# A nanobody against a bacterial DUF6908 domain-containing protein

Target, the DUF6908 domain-containing protein: MMKLYQAFATDLNQLLNSARAVRITVPGYMPLSVEEIGSSGDGYRLVSLCHYGEQNGDLMRDPDIVFLFHNLPDGAAAEPVSFRNDYLGIVQEVYRYDETGRRTHVVPSLKQELKEFARAWLATLREQGFFARTAVREILSP

Starting nanobody, numbered sequentially along the chain: QVQLVESGGGLVQVGGSLRLSCVVSGSSFIIYLMGWYRQAPGKRREMVADIPSSGHANYAGSVKGRFTISRDNAKKTSYLQMNNVKPEDTGVYYCRLLSFGLYWGQGTQVTVSS

Here is the predicted structure of the unmutated complex.
């Protein structure tokens, strides 16, 4: 439902705090990155929410959820549209696009699953202190 | 249907050791974060430790250096090794799973006696 997507947008915008990309550190946890990463095939702003680990010197996403932003009359809404976990070898996308940027395919079960995951994960991040003012916040350059 | 089955709770003497286990069963789900929480009588449930798919564990300050969380991704199992236990470690220990939702086990009692 759009109320939940609006809550995601509120949370992501709070983490970004007017920046386009940030890294947030809470002692003991993997760094959390929130980054504008471009546009979808059909022109919507994409924001990545990603924990990065490290394996043999390589950065590993654990996980990376990409949100697609909608501008609604009553505020922004963020729809989770992809999931990636490099340790588990998982890459999943809700939408496929043709060369002209039109959506050609949707995976409805994944759309529902990512919504539930994003809700649970953002709640967990808040519990862990990533939204607290004591978290160390670093603005990242494009 | 996702189910969490905890084992290993019981009575342990101050300074002793105990190992808790939590097995996740059910359909294929992405298992992102496994954790252990505890609740003493009259207190709120608090985080003890958690461990994501990478194995990069995190601990509450009160247990750091004494407890170790680990996970076996193939067996969908998390473990909590409790060493040098103290009376304040007494409580109900709950397994927690972050997947396509938040899931909790039923809890297992740990009682530290002198």
């Amino acid at each position: 439902m759009m109320k939940l997507y609006q809550a995601f947008a509120t949370d992501l915008n709070q983490l970004l705090n007017s920046a386009r990309a940030v890294r947030i550190t809470v002692p003991g946890y993997m760094p959390l990155s929130v980054e504008e990463i471009g546009s979808s095939g059909d022109g919507y702003r994409l924001v990545s929410l990603c924990h990065y680990g490290e394996q043999n010197g390589d950065l590993m996403r654990d996980p990376d959820i990409v949100f697609l932003f909608h501008n609604l009359p009553d505020g922004a809404a963020a729809e989770p549209v992809s999931f990636r976990n490099d340790y588990l070898g998982i890459v999943q996308e809700v939408y496929r696009y043709d060369e002209t940027g039109r959506r050609t395919h949707v995976v409805p079960s994944l759309k529902q699953e990512l919504k539930e995951f994003a809700r649970a994960w953002l709640a967990t991040l808040r519990e862990q202190g990533f939204f607290a003012r004591t978290a160390v916040r670093e603005i990242l350059s494009p | 249907q996702v189910q969490l089955v905890e084992s290993g709770g019981g009575l342990v003497q101050v300074g002793g050791s105990l190992r808790l286990s939590c097995v996740v069963s059910g359909s294929s789900f992405i298992i992102y974060l496994m954790g252990w929480y505890r609740q003493a009588p009259g207190k709120r449930r608090e985080m003890v430790a958690d461990i994501p798919s990478s194995g990069h564990a995190n601990y509450a300050g009160s247990v750091k250096g004494r407890f170790t969380i680990s996970r076996d991704n193939a067996k969908k199992t998390s473990y909590l090794q409790m060493n040098n236990v103290k009376p304040e470690d007494t409580g109900v220990y709950y397994c927690r799973l972050l997947s396509f939702g938040l899931y909790w086990g039923q809890g297992t009692q740990v009682t530290v006696s002198s």

All structures and binding outcomes described here come from computational prediction, not from measurement.

## The target's Y29 loop, helix and D62 region

The first candidate, N58->L in the nanobody's CDR2, is expected to reduce affinity. In the starting design, N58 lies against G28 and Y29 in a target loop. The leucine variant cannot be placed reliably, so we can only infer that a bulkier, nonpolar branch fits poorly there. The starting design remains the parent, the design on which the next substitution is made.

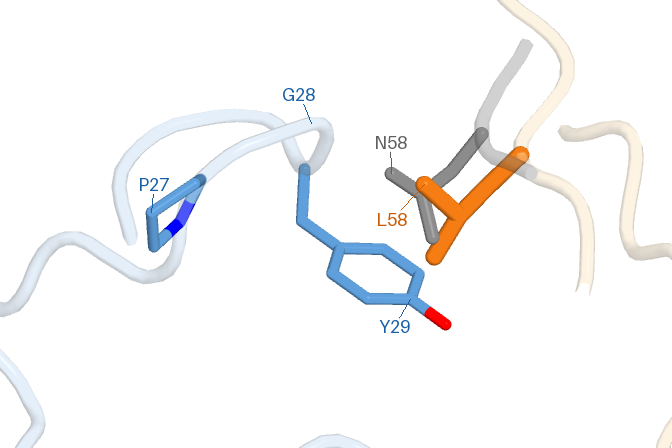
N58->L near target P27, G28 and Y29, with the old side chain in gray, the new one in orange and target residues in blue. The close-ups each come from a single predicted structure, whose polar contacts are dashed; the text counts only contacts that most of the models share.

L102->Y, in CDR3, is expected to reduce affinity as well. L102 rests on A120 of a target helix. With tyrosine the binding orientation is uncertain, though a large ring may simply be too much for this spot. Leucine stays.

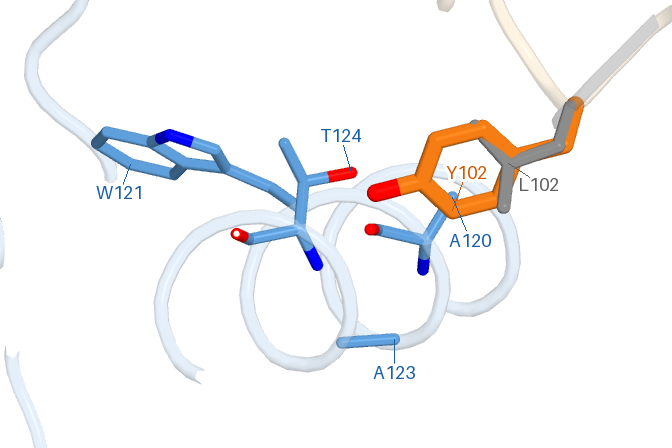
L102->Y, overlaid on the parent's pose, near target A120, W121, A123 and T124.

The CDR2 substitution S53->T is expected to enhance affinity. Serine hydrogen-bonds to target D62 and N85 and touches L88. Threonine keeps the D62 bond and the L88 contact, gives up N85 and reaches Y87. Its extra methyl group plausibly suits these hydrophobic neighbors while the hydroxyl still serves the aspartate. This candidate becomes the parent.

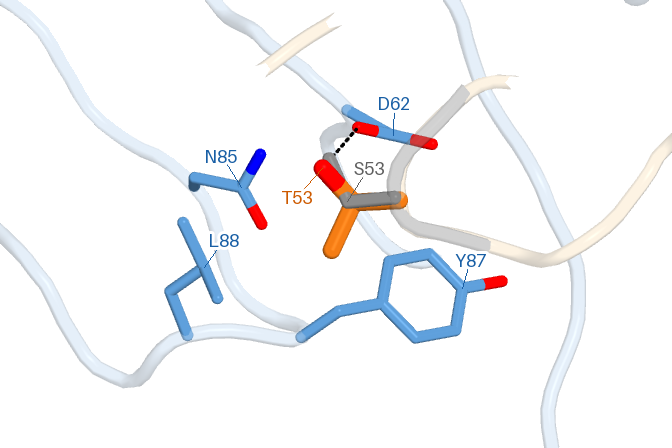
S53->T with target D62, N85, Y87 and L88.

## Around the target's aromatic residues

Together, I30->F in CDR1 and F100->R in CDR3 are expected to enhance affinity. F30 keeps isoleucine's contact with target F83 and adds L88. R100 lies against target E113, as phenylalanine did, and adds a salt bridge to E116 and a backbone-to-backbone hydrogen bond with F117. Elsewhere, nanobody F29 gains target E113 and F117, while nanobody T53 loses target Y87. Added hydrophobic contact and charge pairing are both plausible causes, but neither substitution can be credited alone. Both carry forward.

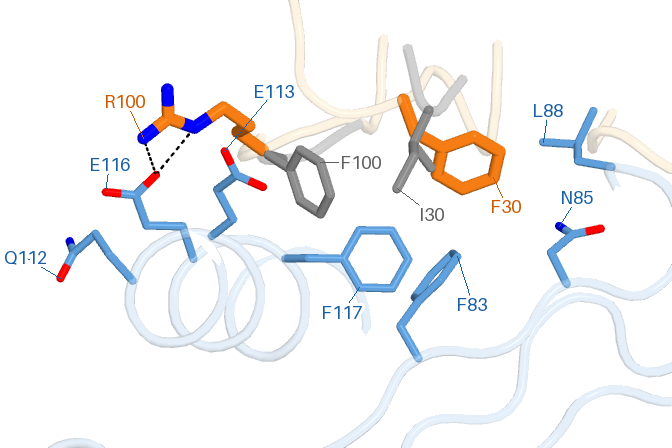
I30->F and F100->R with target F83, N85, L88, E113, E116 and F117.

With N58->A, the change is expected to enhance affinity. In this parent, N58 touches target G28 and Y29 and hydrogen-bonds to Y29, whereas alanine keeps only a nonpolar contact with Y29. Fewer contacts can evidently be better. Given the leucine result, a small side chain may let CDR2 settle more comfortably against this loop. A58 joins the parent.

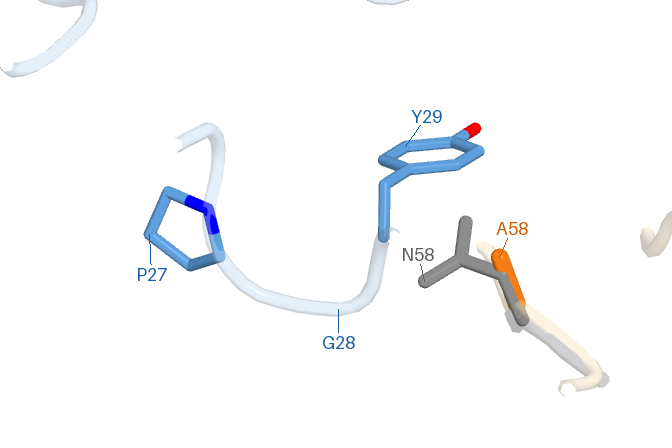
N58->A beside target P27, G28 and Y29.

Nearby in CDR2, H56->F is expected to reduce affinity. Both rings lie against target Y29 and M30, so the contacts do not explain the difference. Histidine's smaller, more polar ring may fit better, and it is retained.

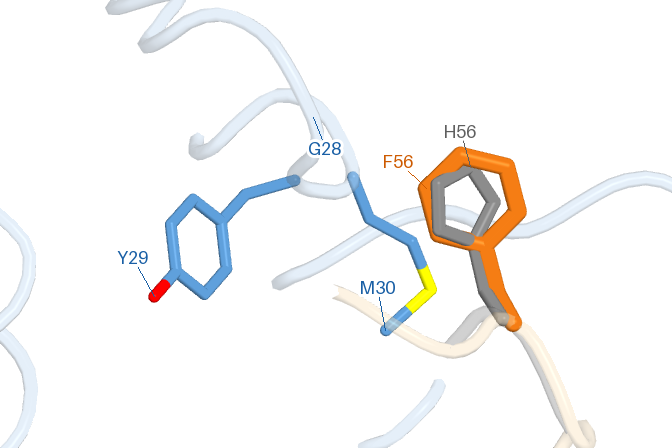
H56->F beside target G28, Y29 and M30.

The CDR3 candidate L98->W is expected to reduce affinity sharply. L98 nestles among F117, A120 and W121 on the target helix, and the tryptophan variant has no dependable bound structure. Leucine probably fills this hydrophobic space already, leaving no room for an indole. The parent is unchanged.

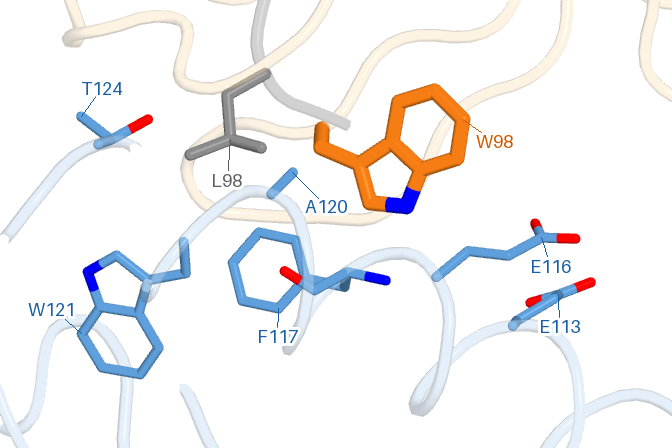
L98->W with target E113, E116, F117, A120, W121 and T124.

One position along, S99->H is expected to reduce affinity. Serine and histidine each only graze target F117, so direct contacts offer no explanation. An effect on the shape of CDR3 is possible. Serine is kept.

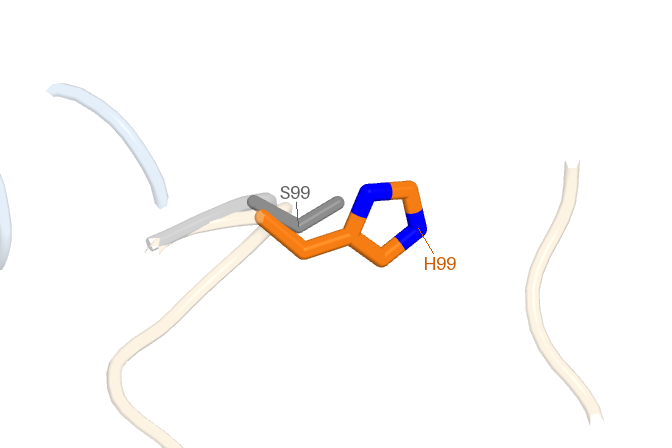
S99->H, with no target residue close enough to be drawn.

## Near target D62 and E113

Reversing the earlier substitution with T53->S is expected to reduce affinity by a wide margin. In the current parent, T53 hydrogen-bonds to target D62 and N85 and touches L88, and serine does the same. The contacts miss the difference, but both directions of the swap favor threonine, whose branch may fill space or steady the hydroxyl. T53 remains.

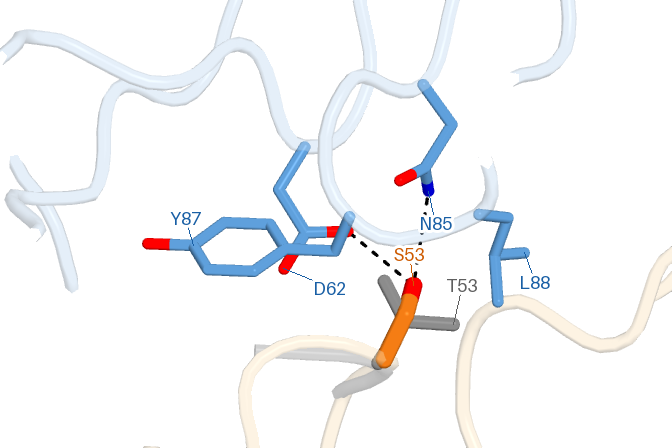
T53->S with target D62, N85, Y87 and L88.

Another reversal, R100->F, is expected to leave affinity about the same. Here R100 touches target E113 and has its backbone bond with F117, but shows no salt bridge. Phenylalanine lies against both E113 and F117 without that bond. Arginine therefore seems dispensable, which suggests that position 30 contributed to the earlier paired gain. The parent keeps R100.

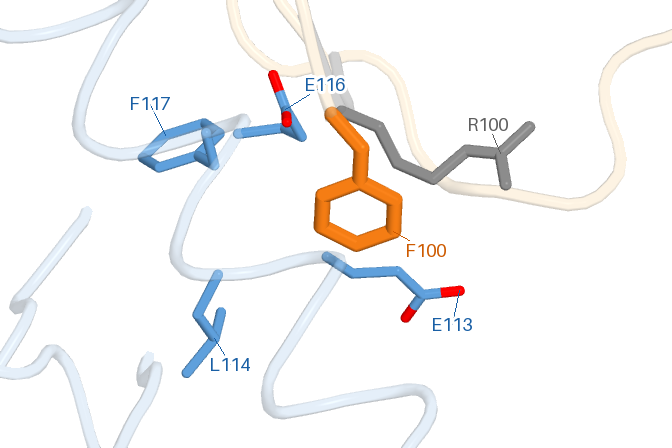
R100->F with target E113, L114, E116 and F117.

For P52->K in CDR2, the substitution is expected to reduce affinity greatly. Proline rests on target M30. Lysine keeps that contact and forms a salt bridge with target D62 and a hydrogen bond to its backbone. However, nanobody T53 loses its hydrogen bond to D62, as does the backbone of S54. The new charge pair appears to disrupt a better arrangement, and it is not adopted.

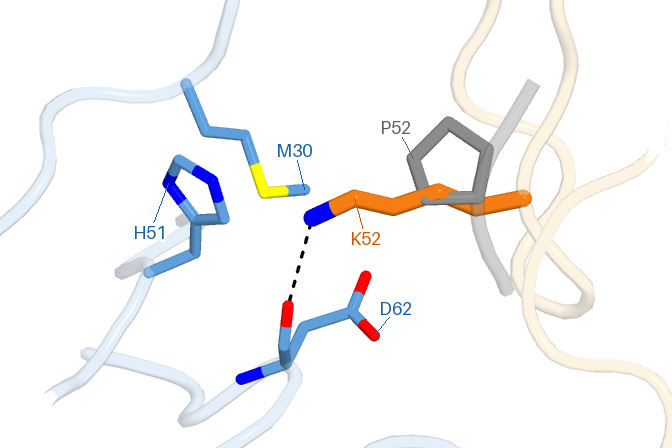
P52->K with target M30, H51 and D62.

An uncharged replacement, P52->L, is also expected to reduce affinity greatly. Leucine touches target D62 as well as M30, and nanobody M47 gains a contact with target Y29. Charge alone thus cannot explain the losses at this position. More likely, the compact, rigid proline shapes CDR2 without crowding D62. P52 stays.

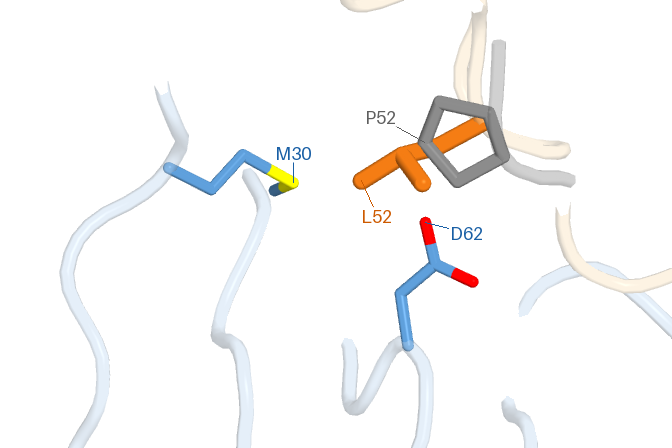
P52->L with target M30 and D62.

## The target's helix and hydrophobic strands

L102->I is expected to enhance affinity. Both isomers rest on target A120, so the contacts do not reveal why. Taken with the tyrosine result, this suggests a preference for a medium aliphatic side chain, with branching near the backbone perhaps improving the fit. I102 is carried forward.

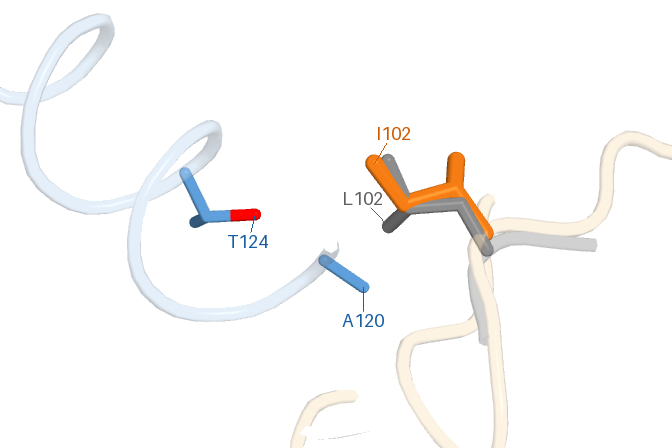
L102->I beside target A120 and T124.

In CDR1, F30->V is expected to enhance affinity. F30 touches target F83, L88 and F117, and valine retains F83 and L88. Meanwhile, the neighboring nanobody residue F29 gains target F83 and L114. The smaller side chain may let that ring sit deeper in the hydrophobic patch. Since isoleucine was never replaced alone, the trend need not be one of size only. This candidate is the new parent.

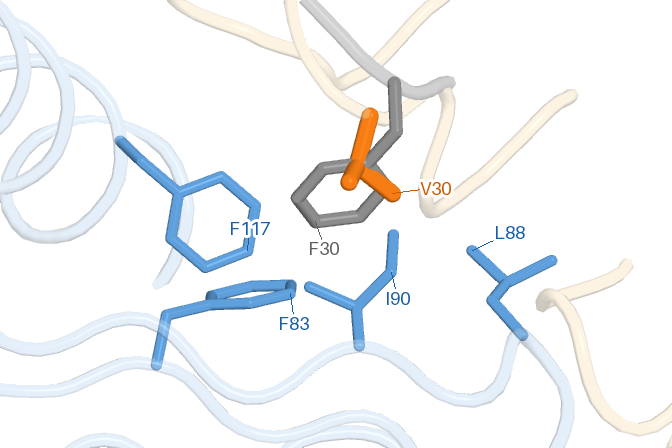
F30->V with target F83, L88, I90 and F117.

## Along the target's loops

The CDR2 substitution S54->I is expected to reduce affinity. S54 hydrogen-bonds to target D62 through both backbone and side chain, and touches Y87. Isoleucine keeps only Y87. Nanobody T53 picks up a backbone bond to D62 and a contact with Y87, but this apparently cannot replace serine's hold on the carboxylate. S54 is retained.

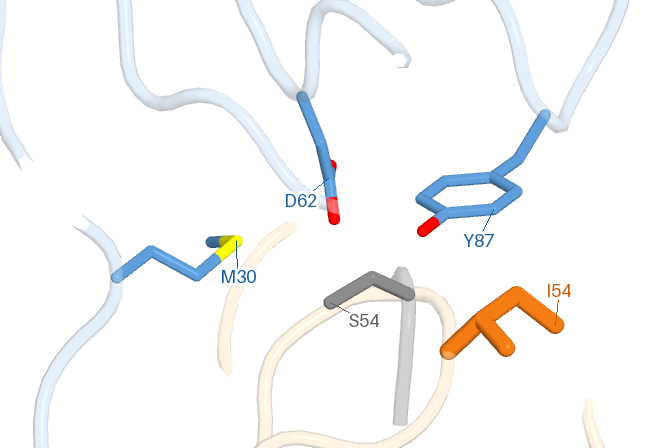
S54->I with target M30, D62 and Y87.

Combining H56->K with R100->M is expected to reduce affinity. Lysine keeps histidine's contact with target M30 but loses Y29. Methionine still touches target E113 and E116, but lacks the E116 salt bridge and F117 backbone bond that arginine makes in this parent. Position 100 tolerated phenylalanine earlier, so suspicion leans toward position 56, although the effects cannot be separated. Neither is kept.

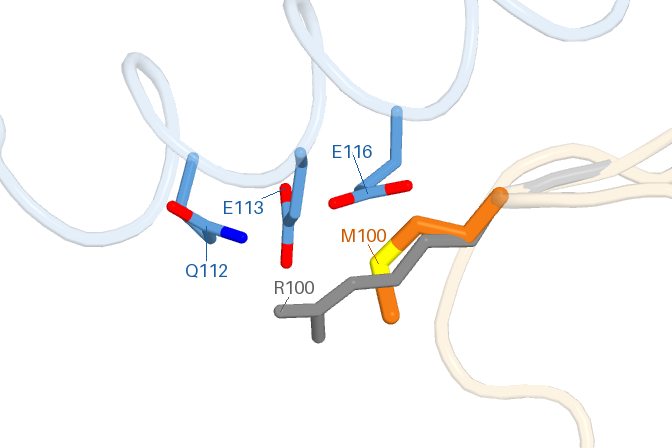
R100->M, one of this candidate's substitutions, with target Q112, E113 and E116.

The pair P52->K and L98->G is expected to reduce affinity severely. In the parent, P52 meets target M30, and L98 meets target F117, A120, W121 and T124. The variant yields no trustworthy complex. Glycine would strip out hydrophobic contact, but K52 was already very unfavorable alone, so the cost of G98 is unknown. The parent stands.

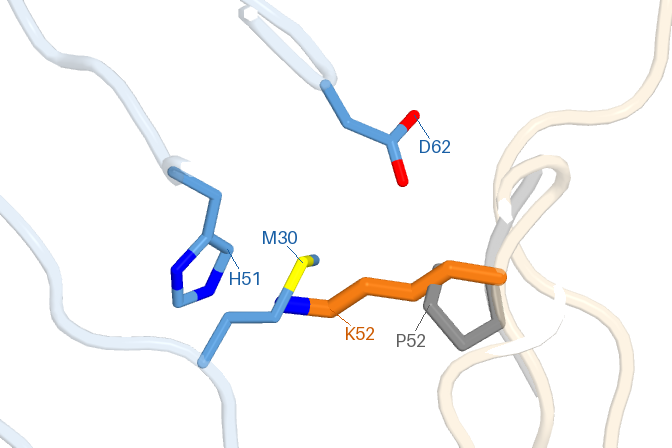
P52->K, overlaid on the parent's pose, near target M30, H51 and D62.

A58->F is expected to reduce affinity. The ring adds target G28 to alanine's contact with Y29. However, nanobody D50 loses its hydrogen bond to target Q128, and nanobody S54 rests less closely against target D62. Bulk here seems to shift CDR2 at the expense of other interactions, consistent with the leucine result. Alanine stays.

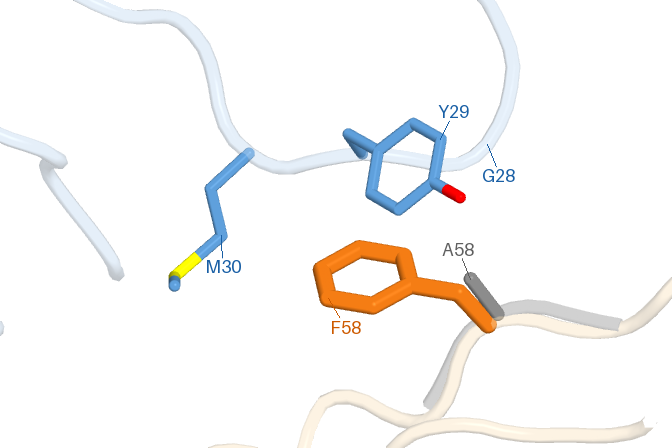
A58->F beside target G28, Y29 and M30.

## What this target wants from a binder

The best design carries I30->V, S53->T, N58->A, F100->R and L102->I. Its interface is confidently modelled, and it is expected to enhance affinity greatly relative to the start.

Final nanobody: QVQLVESGGGLVQVGGSLRLSCVVSGSSFVIYLMGWYRQAPGKRREMVADIPTSGHAAYAGSVKGRFTISRDNAKKTSYLQMNNVKPEDTGVYYCRLLSRGIYWGQGTQVTVSS

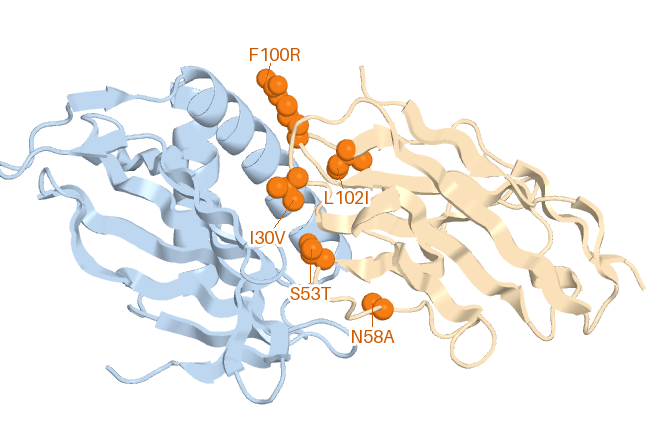
The final complex, with the target in pale blue, the nanobody in pale orange and side chains that differ from the start as orange spheres.

Around target D62, the predictions favor proline at nanobody position 52, followed by the small hydroxyl side chains T53 and S54. Nanobody Y32, never varied, bonds to the D62 backbone and touches target P63, F117 and W121.

On the hydrophobic surfaces, they favor moderate aliphatic side chains: nanobody V30 against target F83 and L88, L98 among target F117, A120, W121 and T124, and I102 on target A120. The unvaried nanobody F29 supplies a ring against target F83, L114 and F117. Beside target Y29, histidine is favored at nanobody position 56 and alanine at 58.

Further polar links, not tested directly, join nanobody R96 to target T124 and E127, and nanobody D50 to target Q128. Nanobody position 100 is more permissive, accepting arginine or phenylalanine near target E113.

The predictions disfavor replacing nanobody P52, dropping the methyl at 53 or the hydroxyl at 54, and adding bulk at 58, 98, 99 or 102. A new contact appears worthwhile only when it leaves the surrounding fit intact.